User: What is the target, and where does the antibody sit on it?

Reply: It is a DUF1311 domain-containing protein from Pseudomonadota. The site is a helical surface mixing charged, polar and hydrophobic side chains. Every structure and outcome here reflects a prediction of the interface, not a laboratory measurement.

User: Here is the target: MNARDSTCRNIVVTAELVQCLNQALKASDTKLNQTYAQVKSLLSPEDRRALTHAQQLWIQYRDANCKAEYNLYGGGSGGPPTHLACLEAETRARDASLKRSFGWLQEKAGS

And the starting antibody Fv: VH: EVQLVESGGGLVQPGGSLRLSCAASGFDIFSGPTHWVRQAPGKGLEWVAAIDPPAGATYYADSVKGRFTISADTSKNTAYLQMNSLRAEDTAVYYCSRMIYALGEAVWGQGTLVTVSS VL: DIQMTQSPSSLSASVGDRVTITCRASQDISNDLAWYQQKPGKAPKLLIYSADTLGSGVPSRFSGSRSGTDFTLTISSLQPEDFATYYCQQDYTFPWTFGQGTKVEIK

This is the structural model for those sequences.
């Protein structure tokens, strides 16, 4: 489960765990957007539109996937930590994916 | 492609009630906080309330606590602001808003006007 | 609650000027500050988030910086479309709070 693989995994109090995961998600979101903005800055207008479309589809995927995982908890107290941990993990995976696919643009530009 | 649309504003007497709606498209309202922000005529922005479904929490400004209730219906991808015991000082344009950090976007609706007057 | 003190409340400037707007938080808010632009009759538009990160589609003449609890929005060369009111907003903790706004007018 994503909560067990998180930097927050040793927190046992649910409220503290939710707070930790919220902060982790915010950090991962910000990091992903920095990568995304850097890649877009190196692209033509047409290629920027294509990447923008891909990112919009990805956010819908993340939201749907993590909601599906959340729903397995039937409203129990394990739901919110699991939901946040999923959002955070998917965001880190997307950041890695952008770097794999487009990181060569940043290196080539040397800027 | 990501969008919020408010509705439900109008003219209401002091002590009355209104329910505002904030319909989302292009993202799931359940995946992060949705905010209500208001702006009285000629004035600055004032945060009113938030619902944060991943955190399981709601929050309110002191000026509206006990009178306003924020909620969300995930099946309709819509947030609501139930406003009770309305006062003249609640007269404002009400916006709903969502920050999507992963897109580098803040999504704002067009606003809906609430006028509280005899 | 975290108070956001924005200054100046208004300023007059000419096209091409460098404009600086400041915002001070009443306590540490990390980098959790956004800058918004608003024109009359329109919803606010995001310029900067996380203190220094440009919003999507925002021109590079806009920049943000942080020194402790002091945050700065800079417009390096003011354009005609930049005459508007600017707000800072902390998103560190609830309740979120806005600065009072800075109106940028044509000199």
């Amino acid at each position: 489960m994503n909560a067990r693989d998180s930097t927050c995994r040793n927190i046992v109090v649910t409220a503290e765990l939710v707070q930790c995961l919220n902060q982790a998600l915010k950090a991962s979101d910000t990091k992903l957007n920095q990568t995304y903005a850097q890649v877009k800055s190196l692209l033509s207008p047409e290629d920027r539109r294509a990447l923008t479309h891909a990112q919009q589809l990805w956010i819908q995927y993340r939201d749907a996937n993590c909601k599906a995982e959340y729903n397995l908890y039937g409203g129990g107290s394990g739901g919110p930590p699991t939901h946040l941990a999923c959002l955070e993990a998917e965001t880190r995976a997307r950041d890695a994916s952008l770097k794999r696919s487009f990181g060569w643009l940043q290196e080539k530009a040397g800027s | 492609e990501v969008q919020l649309v408010e509705s439900g504003g109008g003219l209401v007497q002091p002590g009355g009630s209104l329910r505002l709606s904030c319909a989302a498209s292009g993202f799931d309202i359940f995946s992060g906080p949705t905010h209500w922000v208001r702006q009285a005529p000629g004035k600055g922005l004032e945060w009113v309330a938030a619902i944060d479904p991943p955190a399981g929490a709601t929050y309110y400004a002191d000026s509206v606590k006990g009178r306003f209730t924020i909620s969300a219906d995930t099946s309709k991808n819509t947030a609501y602001l139930q406003m009770n015991s309305l006062r003249a000082e609640d007269t404002a344009v009400y916006y709903c808003s969502r920050m999507i950090y992963a897109l580098g976007e803040a999504v704002w609706g067009q606003g809906t006007l609430v006028t509280v007057s005899s | 609650d975290i108070q956001m003190t924005q200054s100046p409340s208004s300023l007059s400037a000419s096209v091409g000027d460098r404009v600086t707007i400041t915002c001070r938080a009443s306590q540490d808010i990390s980098n959790d500050l956004a800058w918004y632009q608003q024109k009359p009759g329109k919803a606010p538009k995001l310029l900067i988030y996380s203190a220094d990160t440009l919003g999507s589609g925002v021109p590079s003449r806009f920049s943000g910086s942080r020194s402790g609890t002091d945050f700065t929005l800079t417009i390096s060369s003011l354009q005609p479309e930049d005459f508007a009111t600017y707000y800072c907003q902390q998103d560190y903790t609830f309740p979120w709070t806005f600065g009072q706004g800075t109106k940028v007018e044509i000199k």

With each chain numbered sequentially, what happens on swapping light-chain Tyr49 to Ser?

Reply: The modelled interaction gets much stronger, and this design becomes the running best. The framework tyrosine lies against target Asn33 and hydrogen-bonds to it. Serine keeps a hydrogen bond, while light-chain Thr53 settles against Asn33 and heavy-chain Gly104 loses its backbone bond there. A smaller side chain probably relieves crowding.

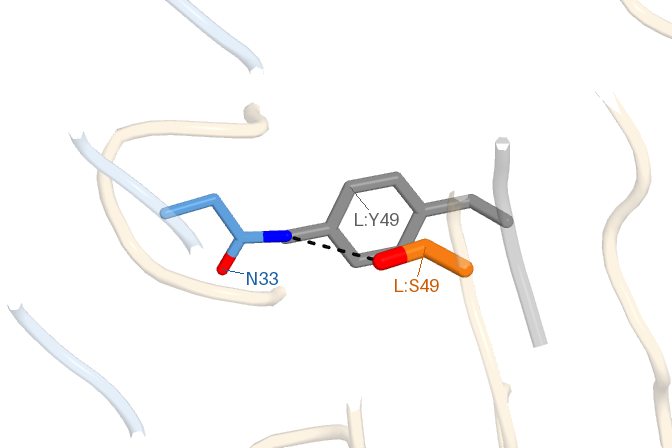
Light-chain Tyr49 to Ser beside target Asn33, with the old side chain gray, the new one orange and target residues blue. Only one of the repeated predictions is pictured each time, with dashes for its possible hydrogen bonds; the discussion ignores those that don't recur across predictions.

User: What about heavy-chain Gly26 to Thr with heavy-chain Glu105 to Gln?

Reply: This design scores below the running best. In CDR-H1, position 26 loses a faint contact with target Gln60, while position 105 in CDR-H3 still grazes target Gln56. Some contacts form elsewhere, but heavy-chain Pro54 leaves target Leu84 and Leu87, and heavy-chain Ala102 loses its backbone bond to target Gln55. Those losses may matter, though neither swap can be singled out.

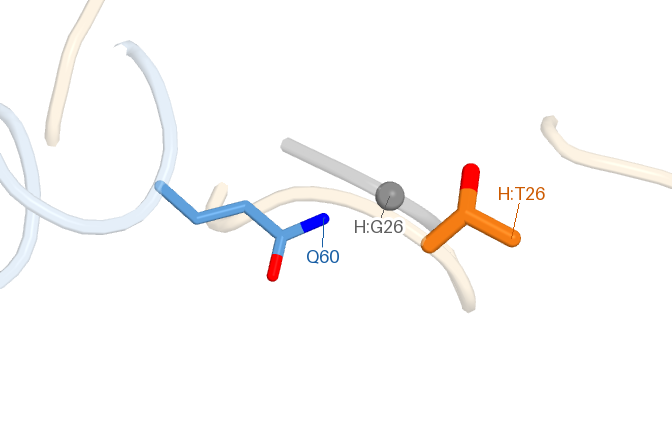
Heavy-chain Gly26 to Thr near target Gln60.

User: And heavy-chain Phe30 to Trp?

Reply: It is expected to be a weaker binder. This CDR-H1 phenylalanine rests against target Lys67, Tyr70 and His83. Tryptophan keeps the aromatic partners but loses Lys67, suggesting that the larger ring fits less well.

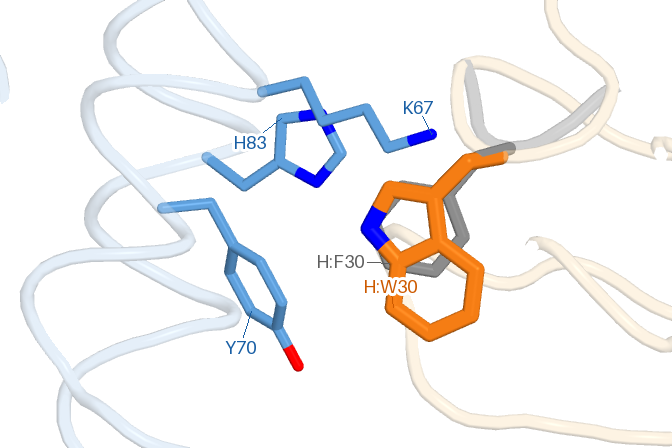
Heavy-chain Phe30 to Trp with target Lys67, Tyr70 and His83.

User: How does heavy-chain Leu103 to Phe fare?

Reply: It scores far below the running best. The CDR-H3 leucine lies against target Gln55, Gln56 and Ile59. Phenylalanine retains these, reaches target Tyr36 and adds a backbone bond to target Asn33, while light-chain Ser49 loses its bond there. The contacts do not readily explain so large a drop, though the ring may strain the fit.

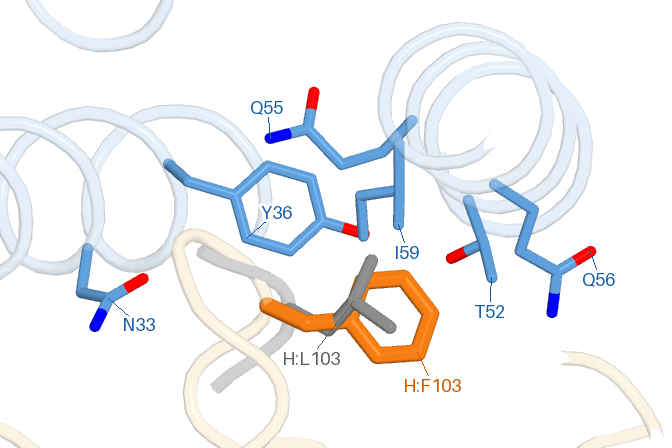
Heavy-chain Leu103 to Phe among target Asn33, Tyr36, Gln55, Gln56 and Ile59.

User: What does light-chain Ser49 to Val do?

Reply: The modelled interaction is about the same, so serine stays. Valine cannot make the side-chain hydrogen bond and only brushes target Asn33, and light-chain Thr53 loses its close contact there too. This suggests that shedding tyrosine's bulk matters more than serine's hydroxyl does.

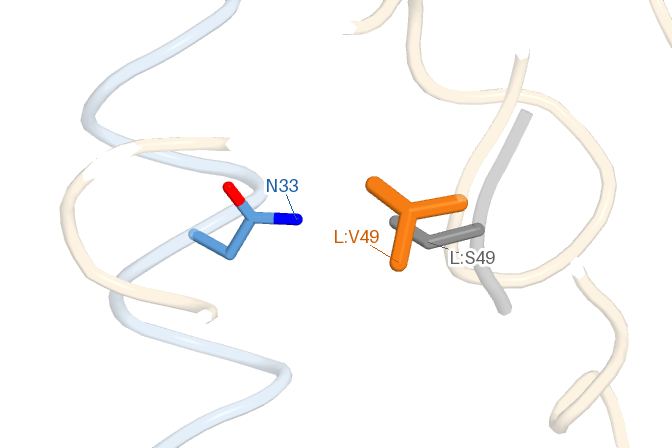
Light-chain Ser49 to Val beside target Asn33.

User: How about heavy-chain Phe30 to His with light-chain Ser50 to Glu?

Reply: This is expected to be a much weaker binder. Beforehand, Phe30 meets target Lys67, Tyr70 and His83, and Ser50 in CDR-L2 skims target Thr30. Afterwards, the antibody cannot be placed reliably, so the new contacts are unknown. A more polar ring, an added negative charge or both could be responsible.

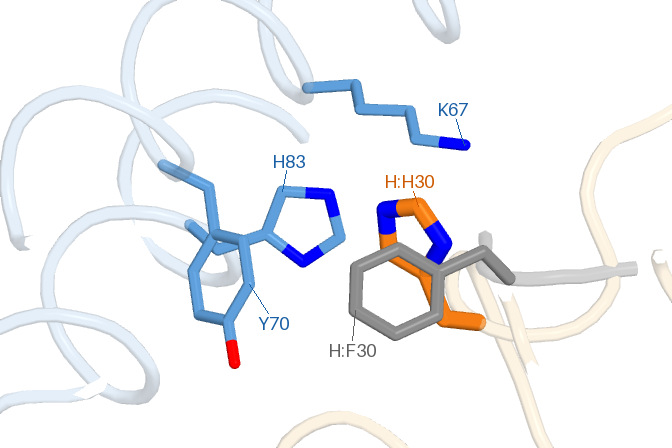
Heavy-chain Phe30 to His with target Lys67, Tyr70 and His83.

User: And light-chain Tyr92 to Leu?

Reply: It scores level with the running best and is not carried forward. Either residue at this CDR-L3 position makes only glancing contact with target Lys26, so the ring seems to contribute little.

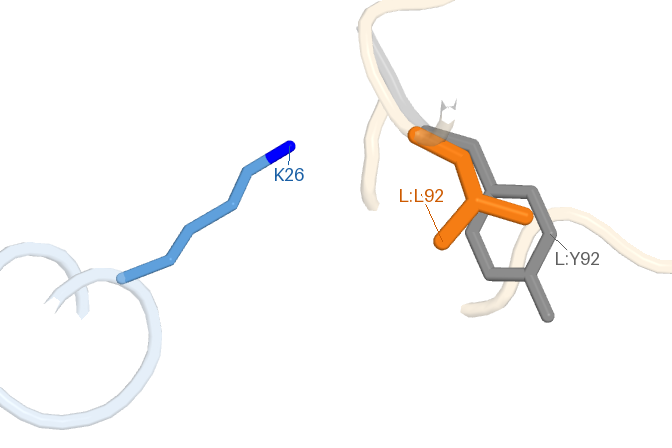
Light-chain Tyr92 to Leu near target Lys26.

User: What happens with heavy-chain Tyr101 to Val and heavy-chain Glu105 to Pro?

Reply: The modelled interaction gets much weaker. In the running best, Tyr101 leans on target Asp29 and Glu105 grazes target Gln56. With both CDR-H3 swaps, the placement is too uncertain to read contacts from. Valine may lack the reach, or proline may distort the loop, but their effects cannot be separated.

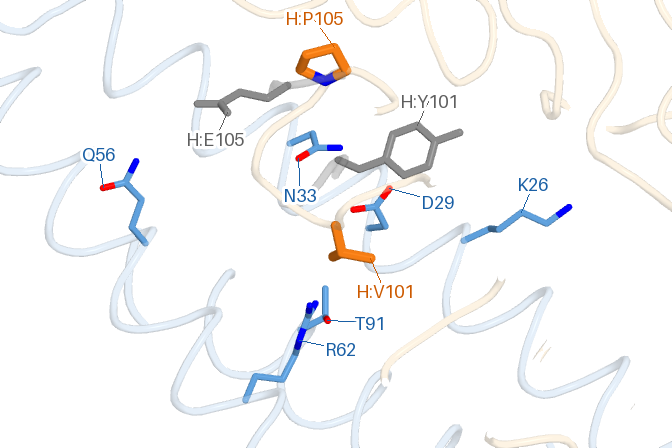
Heavy-chain Tyr101 to Val and Glu105 to Pro, with target residues including Lys26, Asp29, Asn33 and Gln56.

User: What about heavy-chain Phe27 to His with light-chain Ser56 to Asn?

Reply: The pair scores below the running best. Position 27 in CDR-H1 has no consistent target contact either way, and position 56 in CDR-L2 keeps its hydrogen bond to target Lys40. Hydrogen bonds appear elsewhere, but heavy-chain Ala102 loses its backbone bond to target Gln55, and heavy-chain Leu103 slips off target Gln56. The cost may therefore be indirect, from either swap.

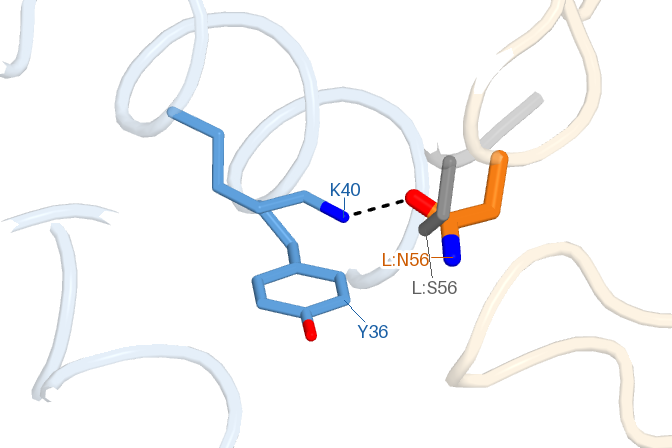
Light-chain Ser56 to Asn with target Tyr36 and Lys40.

User: How does light-chain Thr53 to Ala do?

Reply: A weaker binder is expected. This CDR-L2 threonine sits against target Asn33 and Gln34, whereas alanine hardly reaches Asn33. It is probably too small to cover that polar patch.

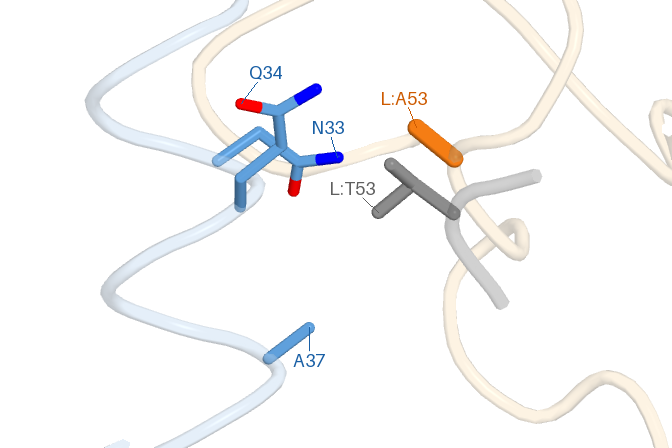
Light-chain Thr53 to Ala with target Asn33, Gln34 and Ala37.

User: And heavy-chain Asp52 to Asn with light-chain Leu54 to Met?

Reply: This design scores far below the running best. Both positions stay peripheral: 52 in CDR-H2 skims target Asn22, and 54 in CDR-L2 skims target Ala37 and now Asn33. Despite gains elsewhere, heavy-chain Pro54 leaves target Leu84 and Leu87, and light-chain Ser49 loses its bond to Asn33. The lost hydrophobic contact may contribute, but the swapped residues' own contacts explain little.

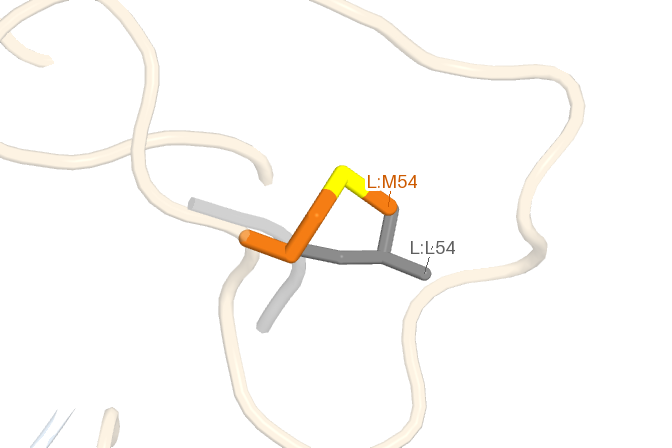
Light-chain Leu54 to Met, with no target residue near enough to draw.

User: What does heavy-chain Tyr101 to Arg do?

Reply: The modelled interaction gets stronger, making this the running best. Tyrosine simply rests on target Asp29. Arginine keeps that contact, adds a salt bridge to it and lies along target Asn33, though it also approaches the like-charged target Lys26. Heavy-chain Ala102 shifts from target Trp58 to Ile59. A long, positive side chain appears to suit this spot beside an aspartate.

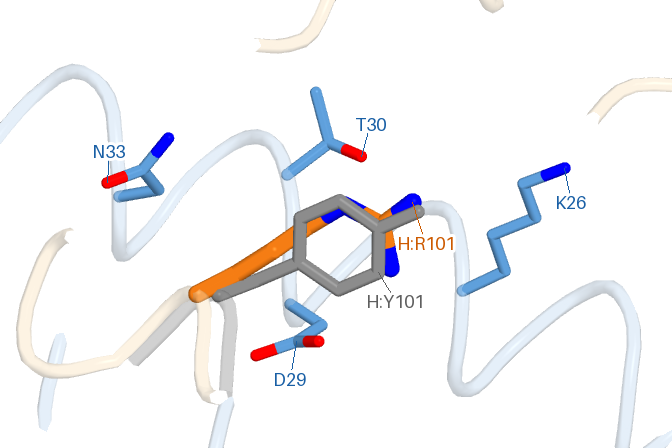
Heavy-chain Tyr101 to Arg with target Lys26, Asp29, Thr30 and Asn33.

User: How about heavy-chain Ala55 to Val with light-chain Asp91 to Gln?

Reply: This design scores above the running best, and both swaps are carried forward. In CDR-H2, alanine only brushes target Val18, Asn22 and Leu84, while valine sits firmly against Asn22. Position 91 in CDR-L3 keeps its backbone bond to target Lys26, and heavy-chain Arg101 is no longer close to that lysine. Better filling and less repulsion could both help, so neither swap gets sole credit.

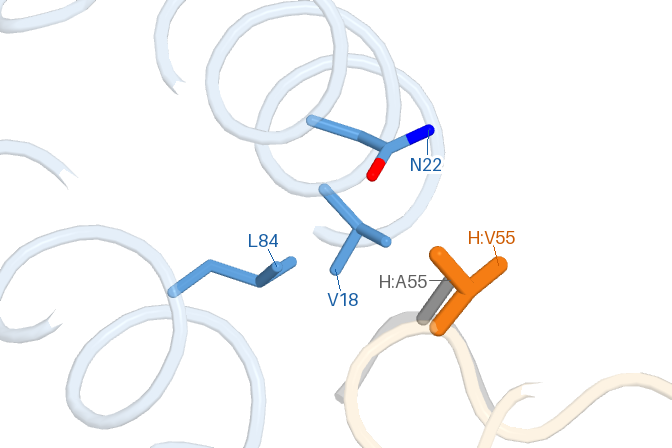
Heavy-chain Ala55 to Val with target Val18, Asn22 and Leu84.

User: And heavy-chain Gly104 to Gln?

Reply: The modelled interaction weakens greatly. This CDR-H3 glycine lightly contacts target Asn33 and Tyr36. Glutamine presses against Tyr36 and hydrogen-bonds to target Lys40, but heavy-chain Ala102 loses target Leu32, and light-chain Ser49 and Thr53 lose their hold on Asn33. The added side chain may wedge its neighbours away.

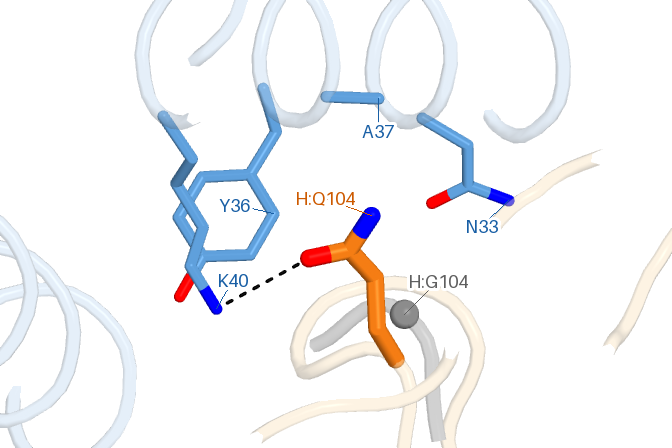
Heavy-chain Gly104 to Gln with target Asn33, Tyr36, Ala37 and Lys40.

User: What happens with heavy-chain Arg101 to Lys?

Reply: Predicted binding is about unchanged, and arginine stays. Lysine still lies against target Asp29 and Asn33, trading the salt bridge for a hydrogen bond to target Thr30. Length and positive charge may thus count for more than that particular bridge.

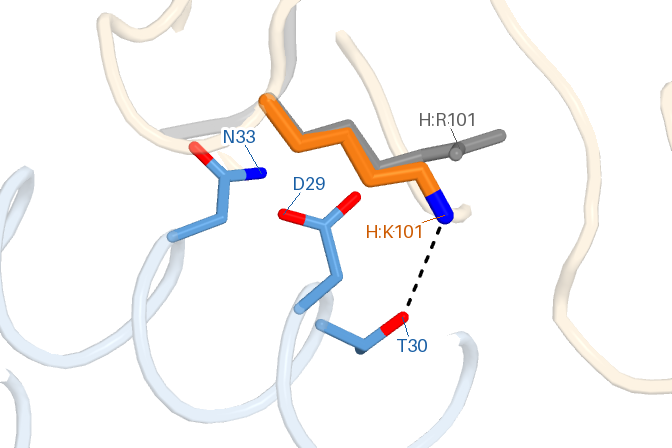
Heavy-chain Arg101 to Lys with target Asp29, Thr30 and Asn33.

User: What about light-chain Thr53 to Asn?

Reply: It is expected to be a weaker binder. Threonine rests against target Asn33, whereas asparagine hydrogen-bonds to it and leans on target Thr30. Other contacts form, but heavy-chain Pro54 loses target Leu84 and Leu87, and heavy-chain Val55 loses target Asn22. The antibody may shift at the expense of CDR-H2.

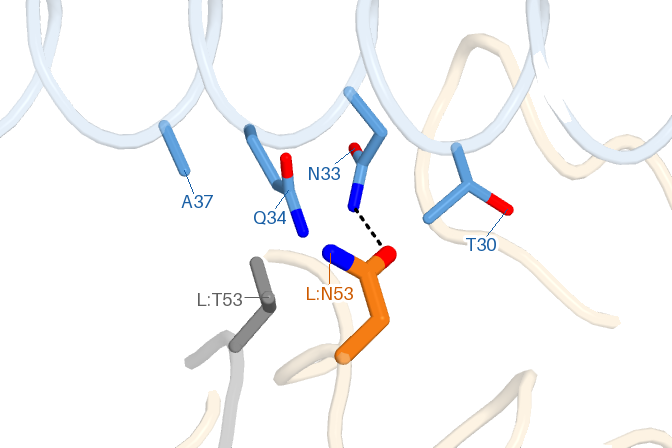
Light-chain Thr53 to Asn with target Thr30, Asn33, Gln34 and Ala37.

User: Which design is best overall?

Reply: The one combining light-chain Tyr49 to Ser and Asp91 to Gln with heavy-chain Tyr101 to Arg and Ala55 to Val. Its interface is confidently predicted, and it is expected to be a much stronger binder than the start.

Its sequence is: VH: EVQLVESGGGLVQPGGSLRLSCAASGFDIFSGPTHWVRQAPGKGLEWVAAIDPPVGATYYADSVKGRFTISADTSKNTAYLQMNSLRAEDTAVYYCSRMIRALGEAVWGQGTLVTVSS VL: DIQMTQSPSSLSASVGDRVTITCRASQDISNDLAWYQQKPGKAPKLLISSADTLGSGVPSRFSGSRSGTDFTLTISSLQPEDFATYYCQQQYTFPWTFGQGTKVEIK

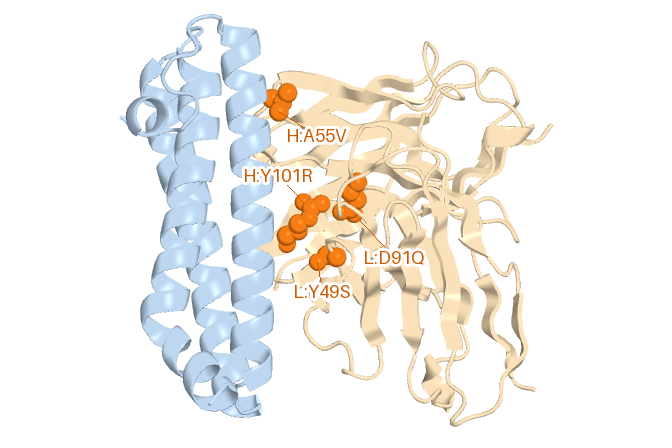
The whole final complex, with the target pale blue, the antibody pale orange and side chains that differ from the start as orange spheres.

User: What does this target want from a binder?

Reply: In the heavy chain, the predictions favor a long, positive residue at 101 beside target Asp29, phenylalanine at 30 against target Lys67, Tyr70 and His83, leucine at 103 and glycine at 104. Heavy-chain Asp28 and Ser31, never varied, supply polar contacts to target Asp63, and heavy-chain Pro54 covers target Leu84 and Leu87.

In the light chain, they favor a small residue at 49 and threonine at 53, both beside target Asn33. Light-chain Asp32 pairs with target Lys26, and light-chain Ser56 bonds to target Lys40. Light-chain Gln91 and heavy-chain Val55 are supported only as a pair.

The predictions disfavor extra bulk at heavy-chain 30, 103 and 104, and swaps that draw heavy-chain Pro54 off its hydrophobic patch, even when new contacts form elsewhere.